# A nanobody against a Prevotellaceae cAMP-binding domain

A histidine at the end of a short helix is the landmark of this site. Nearby lie a glycine, a glutamate, a strand bearing a phenylalanine, and the hydrophobic residues near the start of the chain. The target is a Prevotellaceae cAMP-binding domain, of the kind found in CRP and in the regulatory subunits of cAMP-dependent protein kinases, and the binder is a nanobody (VHH).

Target sequence: MATLQIYDKLLQFPLFQGMSRDDLEIIAGHTRFGFMKVASGRPVVKSGEACTQLYFLINGSVRVITYSDDYGYSVEEQISAPYILQVEGVFGYHQRYTHDFIASSDVNFITIDKEELVRLSEDFLVFRLNLMNNFATQTQKQLRLSWLHQPQSLRERVERFLTQHCVYPAGHKQFNILMTRLADEMNDSRLNVSRVLNQMQKDGVVTLYRGRIEIPQLERLLSVRP

Starting nanobody: QVQLQESGGGLVQAGGSLRLSCAASGSLSGFYIIDWDRQAPGKQRELVATILGEDFADYADSVKGRFTISRDNAKNTVYLQMNSLKPEDTAVYYCNAKRYPTIYTKEDYWGQGTQVTVSS

In silico complex, binder last:
Amino acid sequence: MATLQIYDKLLQFPLFQGMSRDDLEIIAGHTRFGFMKVASGRPVVKSGEACTQLYFLINGSVRVITYSDDYGYSVEEQISAPYILQVEGVFGYHQRYTHDFIASSDVNFITIDKEELVRLSEDFLVFRLNLMNNFATQTQKQLRLSWLHQPQSLRERVERFLTQHCVYPAGHKQFNILMTRLADEMNDSRLNVSRVLNQMQKDGVVTLYRGRIEIPQLERLLSVRP
Amino acid sequence: QVQLQESGGGLVQAGGSLRLSCAASGSLSGFYIIDWDRQAPGKQRELVATILGEDFADYADSVKGRFTISRDNAKNTVYLQMNSLKPEDTAVYYCNAKRYPTIYTKEDYWGQGTQVTVSS
Repeated sequence: MATLQIYDKLLQFPLFQGMSRDDLEIIAGHTRFGFMKVASGRPVVKSGEACTQLYFLINGSVRVITYSDDYGYSVEEQISAPYILQVEGVFGYHQRYTHDFIASSDVNFITIDKEELVRLSEDFLVFRLNLMNNFATQTQKQLRLSWLHQPQSLRERVERFLTQHCVYPAGHKQFNILMTRLADEMNDSRLNVSRVLNQMQKDGVVTLYRGRIEIPQLERLLSVRP
Repeated sequence: QVQLQESGGGLVQAGGSLRLSCAASGSLSGFYIIDWDRQAPGKQRELVATILGEDFADYADSVKGRFTISRDNAKNTVYLQMNSLKPEDTAVYYCNAKRYPTIYTKEDYWGQGTQVTVSS
């Protein structure tokens, strides 16, 4: 039998890892999947909307936009398939999107309603463990942050600020932030912060524009990268 | 229990079109996997097209862009529109409907098949 491309695409997602093609057929035959196409430039979901389903990005790319609480700066991230939009948003006390998600190319999603997601977790131990491991891993990362060594230099403070404000730890990022605001966040002078940023640009890890910092590959800033 | 009957096969010249129908004897409600397979003489049966849920279609590479699967739940019928037919599309075409009422129970129904012959 020729293999369906959809099952291969599902196996690219951590939530379906370790499930057989037979399991995926059972799921497809038992679960109501939704399928959604969104044209480039169109919104997928907006911050504040209720999270009633998971969106599995199977083709294309999305732009993820996060604002600071006072709307004083924002971060934009380009994320390509495979990616699941805000998995944690379907559970917990606050079940709403905290980012804007916009198609940055033509995109295709598989969607699974929360009710179907709960049924999958009841029926398939592997899926349930994958879901638990997704949340456990994010929790462990957050708990570890409070034990990290304090940044010893302004450059370390800047690098930590940039990496900690990203939802996804890889790829292209855009920080829409004024130098004055960044200096306030760093508790240092504009001159000192500008010097650090200029050296980071010379090192090829950022590109600087008026009111904006572009990061071609966030991976290059992560201190734990080999 | 559901019985499936294909129709619409026949002889057609290369470049032509046919529309296959698969009529079900009962409701296709809850059948989230519906396939068209084909089997040429001496070959293994191969998946040609599938429809998941109401409207997600997926196709074998050999027919992508030429064939379109659809379903009409009101008529309990599934269709395969076959355009730009080639001699290598010659086969018996089978309709298949699957559901899993529980994760432990598979209901899998096949039609008898309809012959499609494409002459050069």

All the structures and outcomes described here are computed predictions, and none has been tested in the laboratory. Residues are numbered sequentially along each chain, without an antibody numbering scheme. Each variant added one mutation to the working design, meaning the best design up to that point, and was compared with it.

## CDR3 and CDR1 near the target's H30

The first variant changed P to S at position 101 in CDR3, and its complex was predicted to be less stable than that of the working design. The proline had only grazed the target's H30, and the serine did the same, so the contacts did not explain the difference. Proline restricts the backbone, and it may have helped hold the loop in shape.

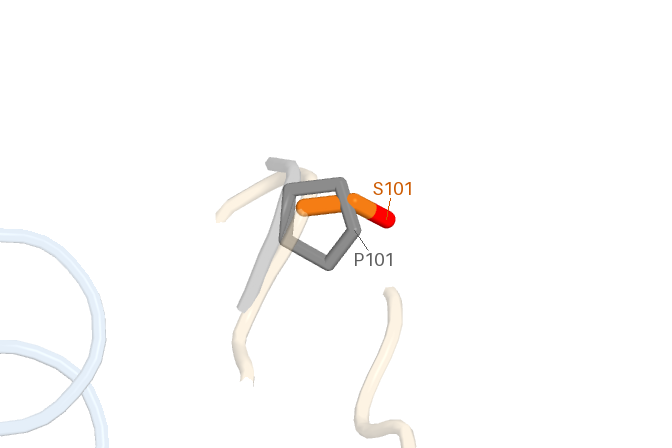
P to S at position 101, with no target residue close enough to draw; in the close-ups, the old side chain is gray, the new one orange and target residues blue. Only one of the repeated predictions is pictured each time, with dashes for its possible hydrogen bonds; the description keeps to bonds found in a majority of the models.

Predicted binding after Y to V at position 32 in CDR1 was far worse than that of the working design. The tyrosine had lain across the target's G29, H30, T31 and R32, where the helix gives way to a loop. The valine variant could not be placed reliably on the target. A short, branched side chain probably could not cover the surface that a flat ring had spanned.

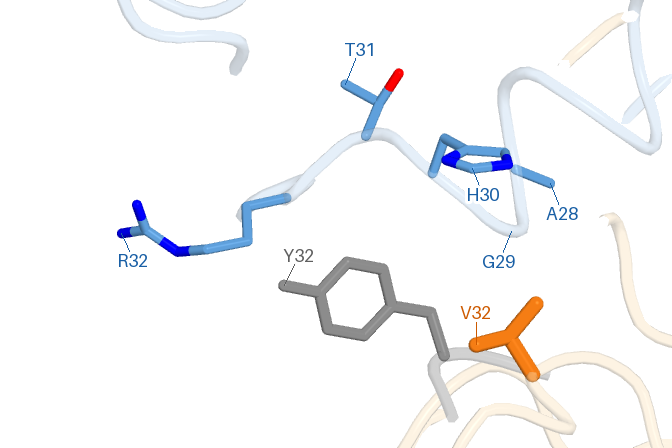
Y to V at position 32, with target residues A28 through R32.

The nanobody carrying P to T at position 101 underperformed the working design in predicted binding. The proline's slight contact with the target's H30 offered little to lose, yet the modelled placement became uncertain. Both serine and threonine had now fallen short, which fitted a role for proline in shaping CDR3. The starting sequence remained the working design.

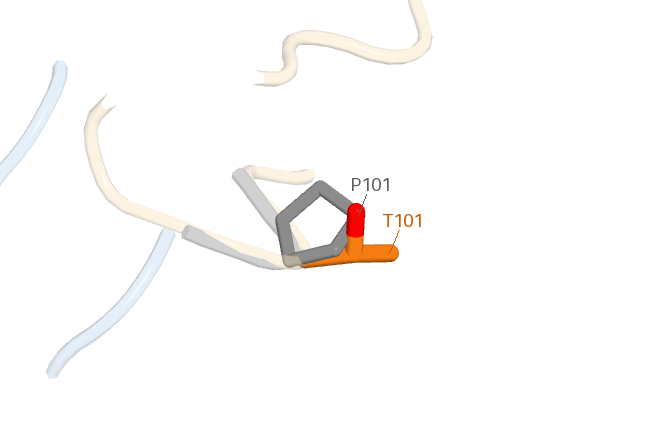
P to T at position 101, with no target residue near enough to be drawn.

## The target's N-terminus, helix and strand

With D to M at position 58 in CDR2, the modelled complex appeared far less stable than that of the working design. The aspartate had rested against the target's L4 and Q5 and formed hydrogen bonds to the backbone of Q5 and I6. No dependable binding geometry emerged for methionine. A carboxylate is well suited to the free backbone NH groups often found at the start of a helix, and a largely nonpolar side chain probably could not replace it.

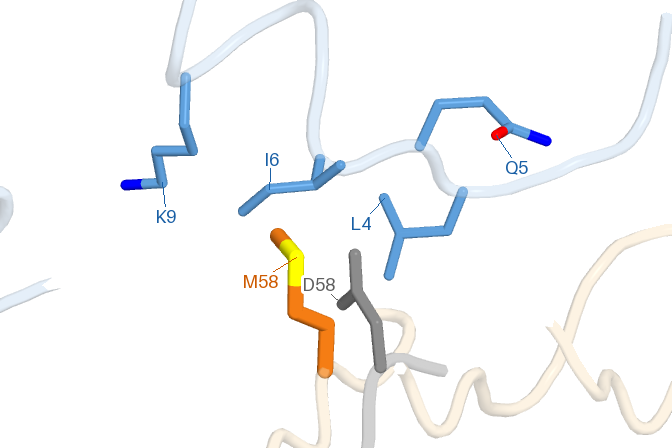
D to M at position 58, with the target's L4, Q5, I6 and K9.

Binding after Y to T at position 100 in CDR3 was computed to be far worse than that of the working design. The tyrosine had hydrogen-bonded to the target's E25 and lain along E25, I26, G29 and H30, while its backbone formed hydrogen bonds with H30 and the backbone of G29. The threonine variant had no convincing position on the target. Threonine kept a hydroxyl, but presumably lacked the reach and flat surface to use it in the same way.

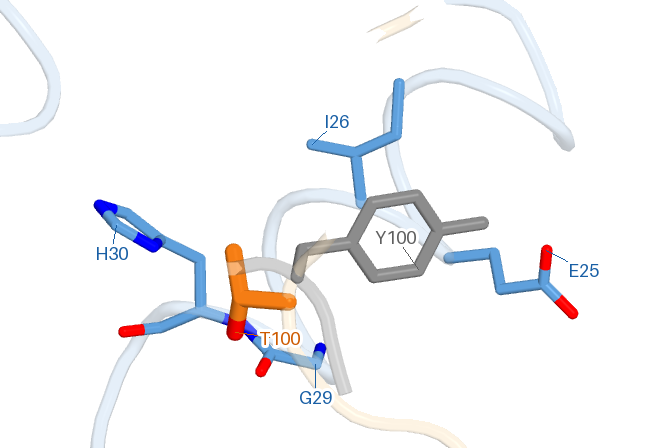
Y to T at position 100, with the variant laid onto the earlier design's pose beside the target's E25, I26, G29 and H30.

A variant with Y to H at position 100 also fell far behind the working design in predicted binding. It could not be placed with confidence, so nothing could be seen replacing the tyrosine's contacts along the target helix. Histidine is aromatic and can form hydrogen bonds, but it is shorter and more polar. The two results suggested that this position needed a ring long enough to cover the helix and still reach the target's E25.

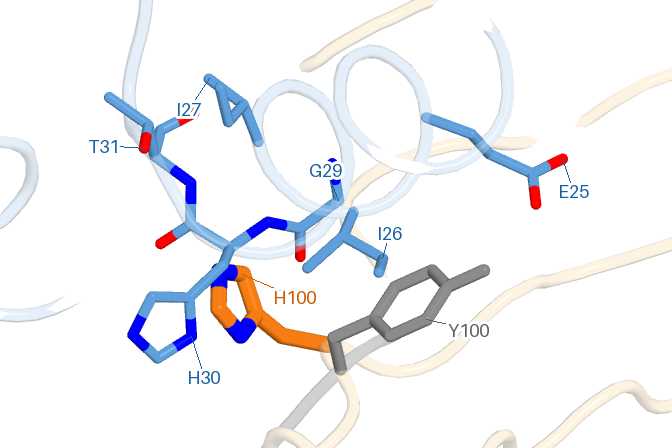
Y to H at position 100, with the variant laid onto the earlier design's pose beside the target's E25, I26, I27, G29, H30 and T31.

Carrying L to A at position 52 in CDR2, the complex was predicted to be far less stable than that of the working design. The leucine had nestled against the target's I6 and F35, and with alanine the binding arrangement was unresolved. Trimming the side chain to a methyl group likely left a gap at this hydrophobic patch. None of these mutations was kept.

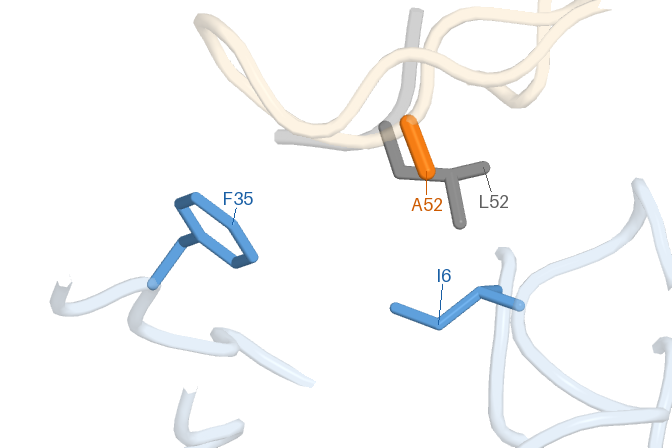
L to A at position 52, with the target's I6 and F35.

## CDR1 along the end of the helix

Predicted binding after F to Y at position 31 in CDR1 was better than that of the working design. The phenylalanine had made no consistent contact with the target. The tyrosine settled against the target's H30, T31, R32 and E116 and formed hydrogen bonds with R32 and E116. Meanwhile, the binder's Y32 gave up its contacts with the target's G29, H30 and T31. The added hydroxyl seemed to give the ring a foothold on this polar surface, letting it take over some of its neighbor's ground. This variant became the working design.

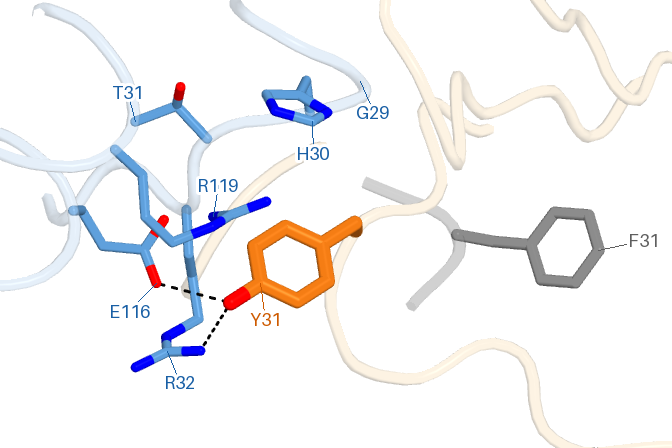
F to Y at position 31, with the old binder laid onto the new pose beside the target's G29 through R32, E116 and R119.

The nanobody carrying Y to R at position 31 roughly matched the new working design in predicted binding. Arginine kept contact with the target's H30 and T31, hydrogen-bonded to the H30 backbone and formed a salt bridge with E116. However, it lost the tyrosine's contacts with the target's R32 and came close to the positive charge of R119. Elsewhere, the binder's L52 gained contact with the target's F35, and the binder's I33 lost contact with E25. These gains and losses may have cancelled, and the tyrosine stayed.

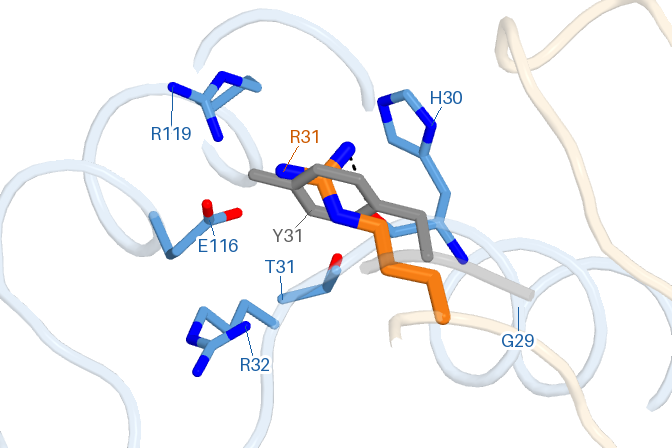
Y to R at position 31, with the target's G29 through R32, E116 and R119.

With I to R at position 33, the computed complex appeared far less stable than that of the working design. The isoleucine had fitted against the target's E25, A28 and G29, whereas the arginine variant gave no trustworthy placement. A nearby glutamate might seem to invite a positive charge, but alanine and glycine present a close, largely nonpolar surface. A long, charged side chain was probably hard to accommodate there.

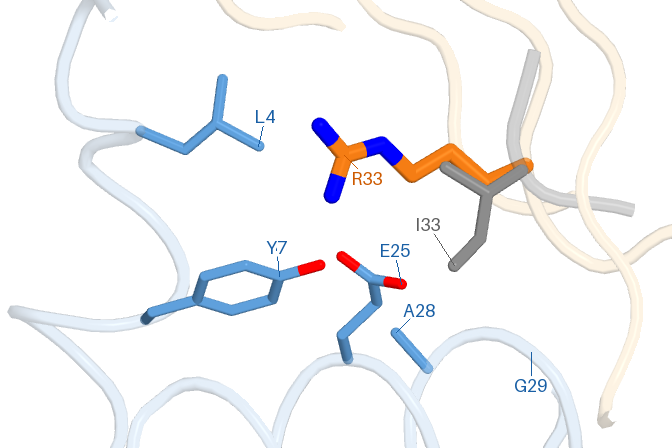
I to R at position 33, with the variant laid onto the earlier design's pose beside the target's L4, Y7, E25, A28 and G29.

## CDR2 beside the strand

Binding after F to L at position 56 was predicted to be better than that of the working design. The phenylalanine had touched the target's I6 and F35, while the leucine touched only F35. The contacts alone did not explain the gain, although a smaller, more flexible hydrophobic group may have let CDR2 sit more comfortably against the strand. L56 joined Y31 in the working design.

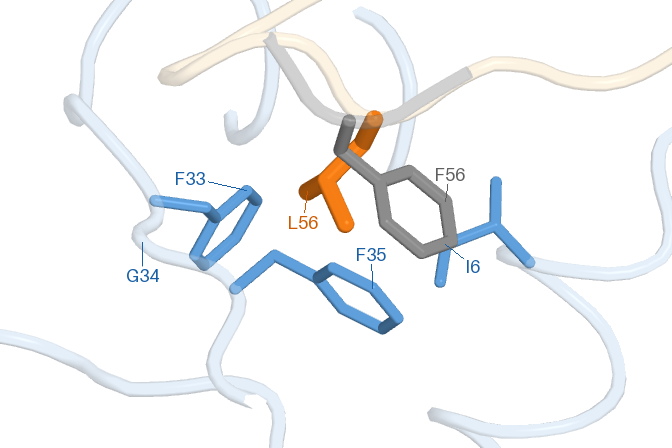
F to L at position 56, with the target's I6, F33, G34 and F35.

A variant with G to R at position 53 trailed the working design in modelled binding. The glycine had just brushed the target's F33. The arginine lay against F33 and F35 and hydrogen-bonded to the target backbone at A28 and T31, and the binder's D55 also came to touch F35. In exchange, the binder's Y31 lost its hydrogen bond and packing with the target's E116, and the binder's E54 lost its salt bridge with the target's R32. Making room for arginine apparently cost more than its new contacts returned, and the glycine was retained.

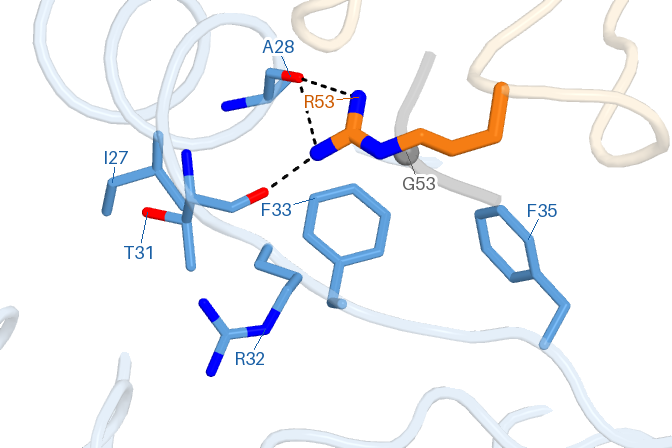
G to R at position 53, with the target's I27, A28, T31, R32, F33 and F35.

## CDR3 over the target's G29

When Y to H at position 100 was made in this working design, the complex was again predicted to be far less stable. Here the tyrosine had lain along the target's E25, I26 and G29, with its hydrogen bonds to E25, G29 and H30 intact. The histidine variant once more lacked a reliable placement, suggesting that the changes in CDR1 and CDR2 had not relieved the dependence on this tyrosine.

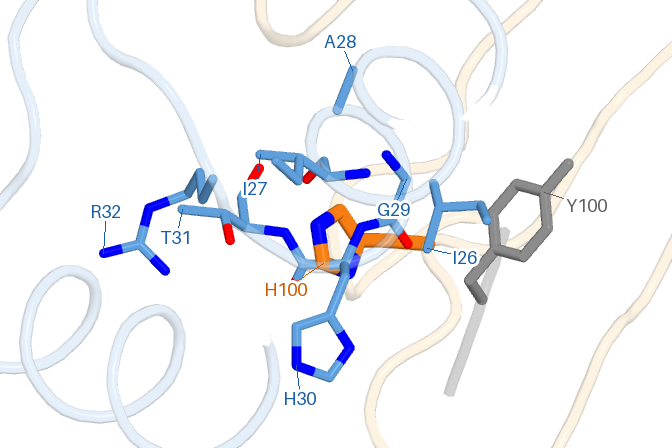
Y to H at position 100, with the variant laid onto the earlier design's pose beside target residues I26 through R32.

Predicted binding after R to L at position 99 was far worse than that of the working design. The arginine had made only glancing contact with the target's G29, yet the leucine variant could not be positioned with confidence. So slight a contact did not account for the loss. The arginine may have supported the CDR3 conformation that presented Y100, and it was kept.

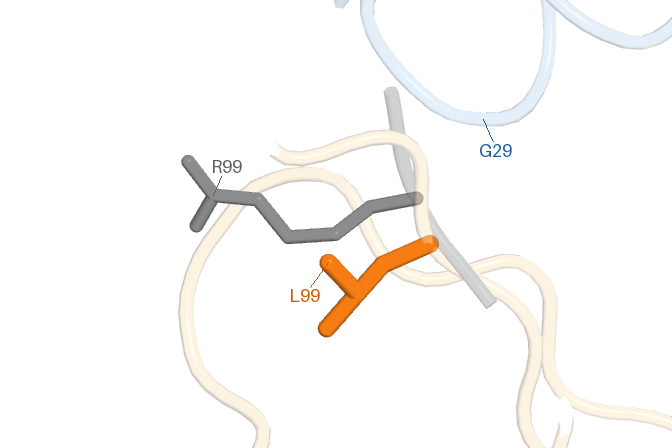
R to L at position 99, with the target's G29.

## What this target wants from a binder

The best design carried F to Y at position 31 and F to L at position 56. It was predicted to bind far better than the starting nanobody, with moderate confidence in the modelled interface.

Final nanobody: QVQLQESGGGLVQAGGSLRLSCAASGSLSGYYIIDWDRQAPGKQRELVATILGEDLADYADSVKGRFTISRDNAKNTVYLQMNSLKPEDTAVYYCNAKRYPTIYTKEDYWGQGTQVTVSS

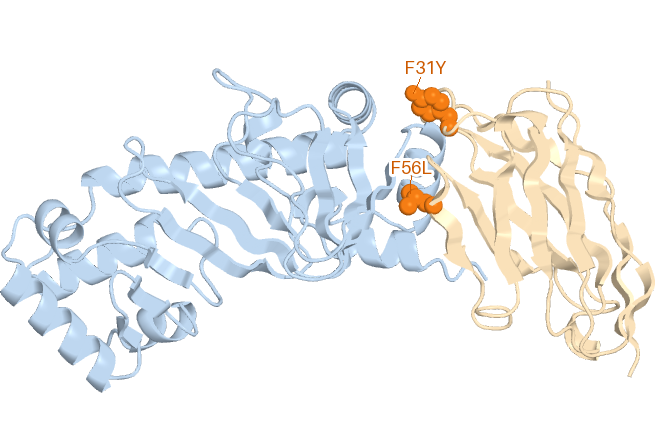
The whole final complex, with the target pale blue, the binder pale orange and the side chains that differ from the start as orange spheres.

Along the target helix from E25 to H30, the predictions favored tyrosine at binder position 100 and a compact hydrophobic isoleucine at 33. Just beyond it, they favored a side chain at binder position 31 that could make polar contact with the target's E116, with tyrosine and arginine about equal. At the target's N-terminus, they favored aspartate at binder position 58, bonded to the backbone of Q5 and I6.

In CDR2, the models preferred leucine to phenylalanine at 56, against the target's F35, and leucine to alanine at 52, which ended up against the target's A28. The binder's L47 and T50 against the target's L4, E54 against R32, K98 against E25, and I103 against I26 and F124 completed the interface, but were never varied.

The predictions argued against shortening the binder's Y100, L52 or Y32, although Y32 was tested only before Y31 took over part of its surface. They also disfavored methionine at binder position 58 and arginine at 33 or 53. Finally, they favored keeping the binder's R99 and P101, which hardly met the target but may have shaped the loop that did.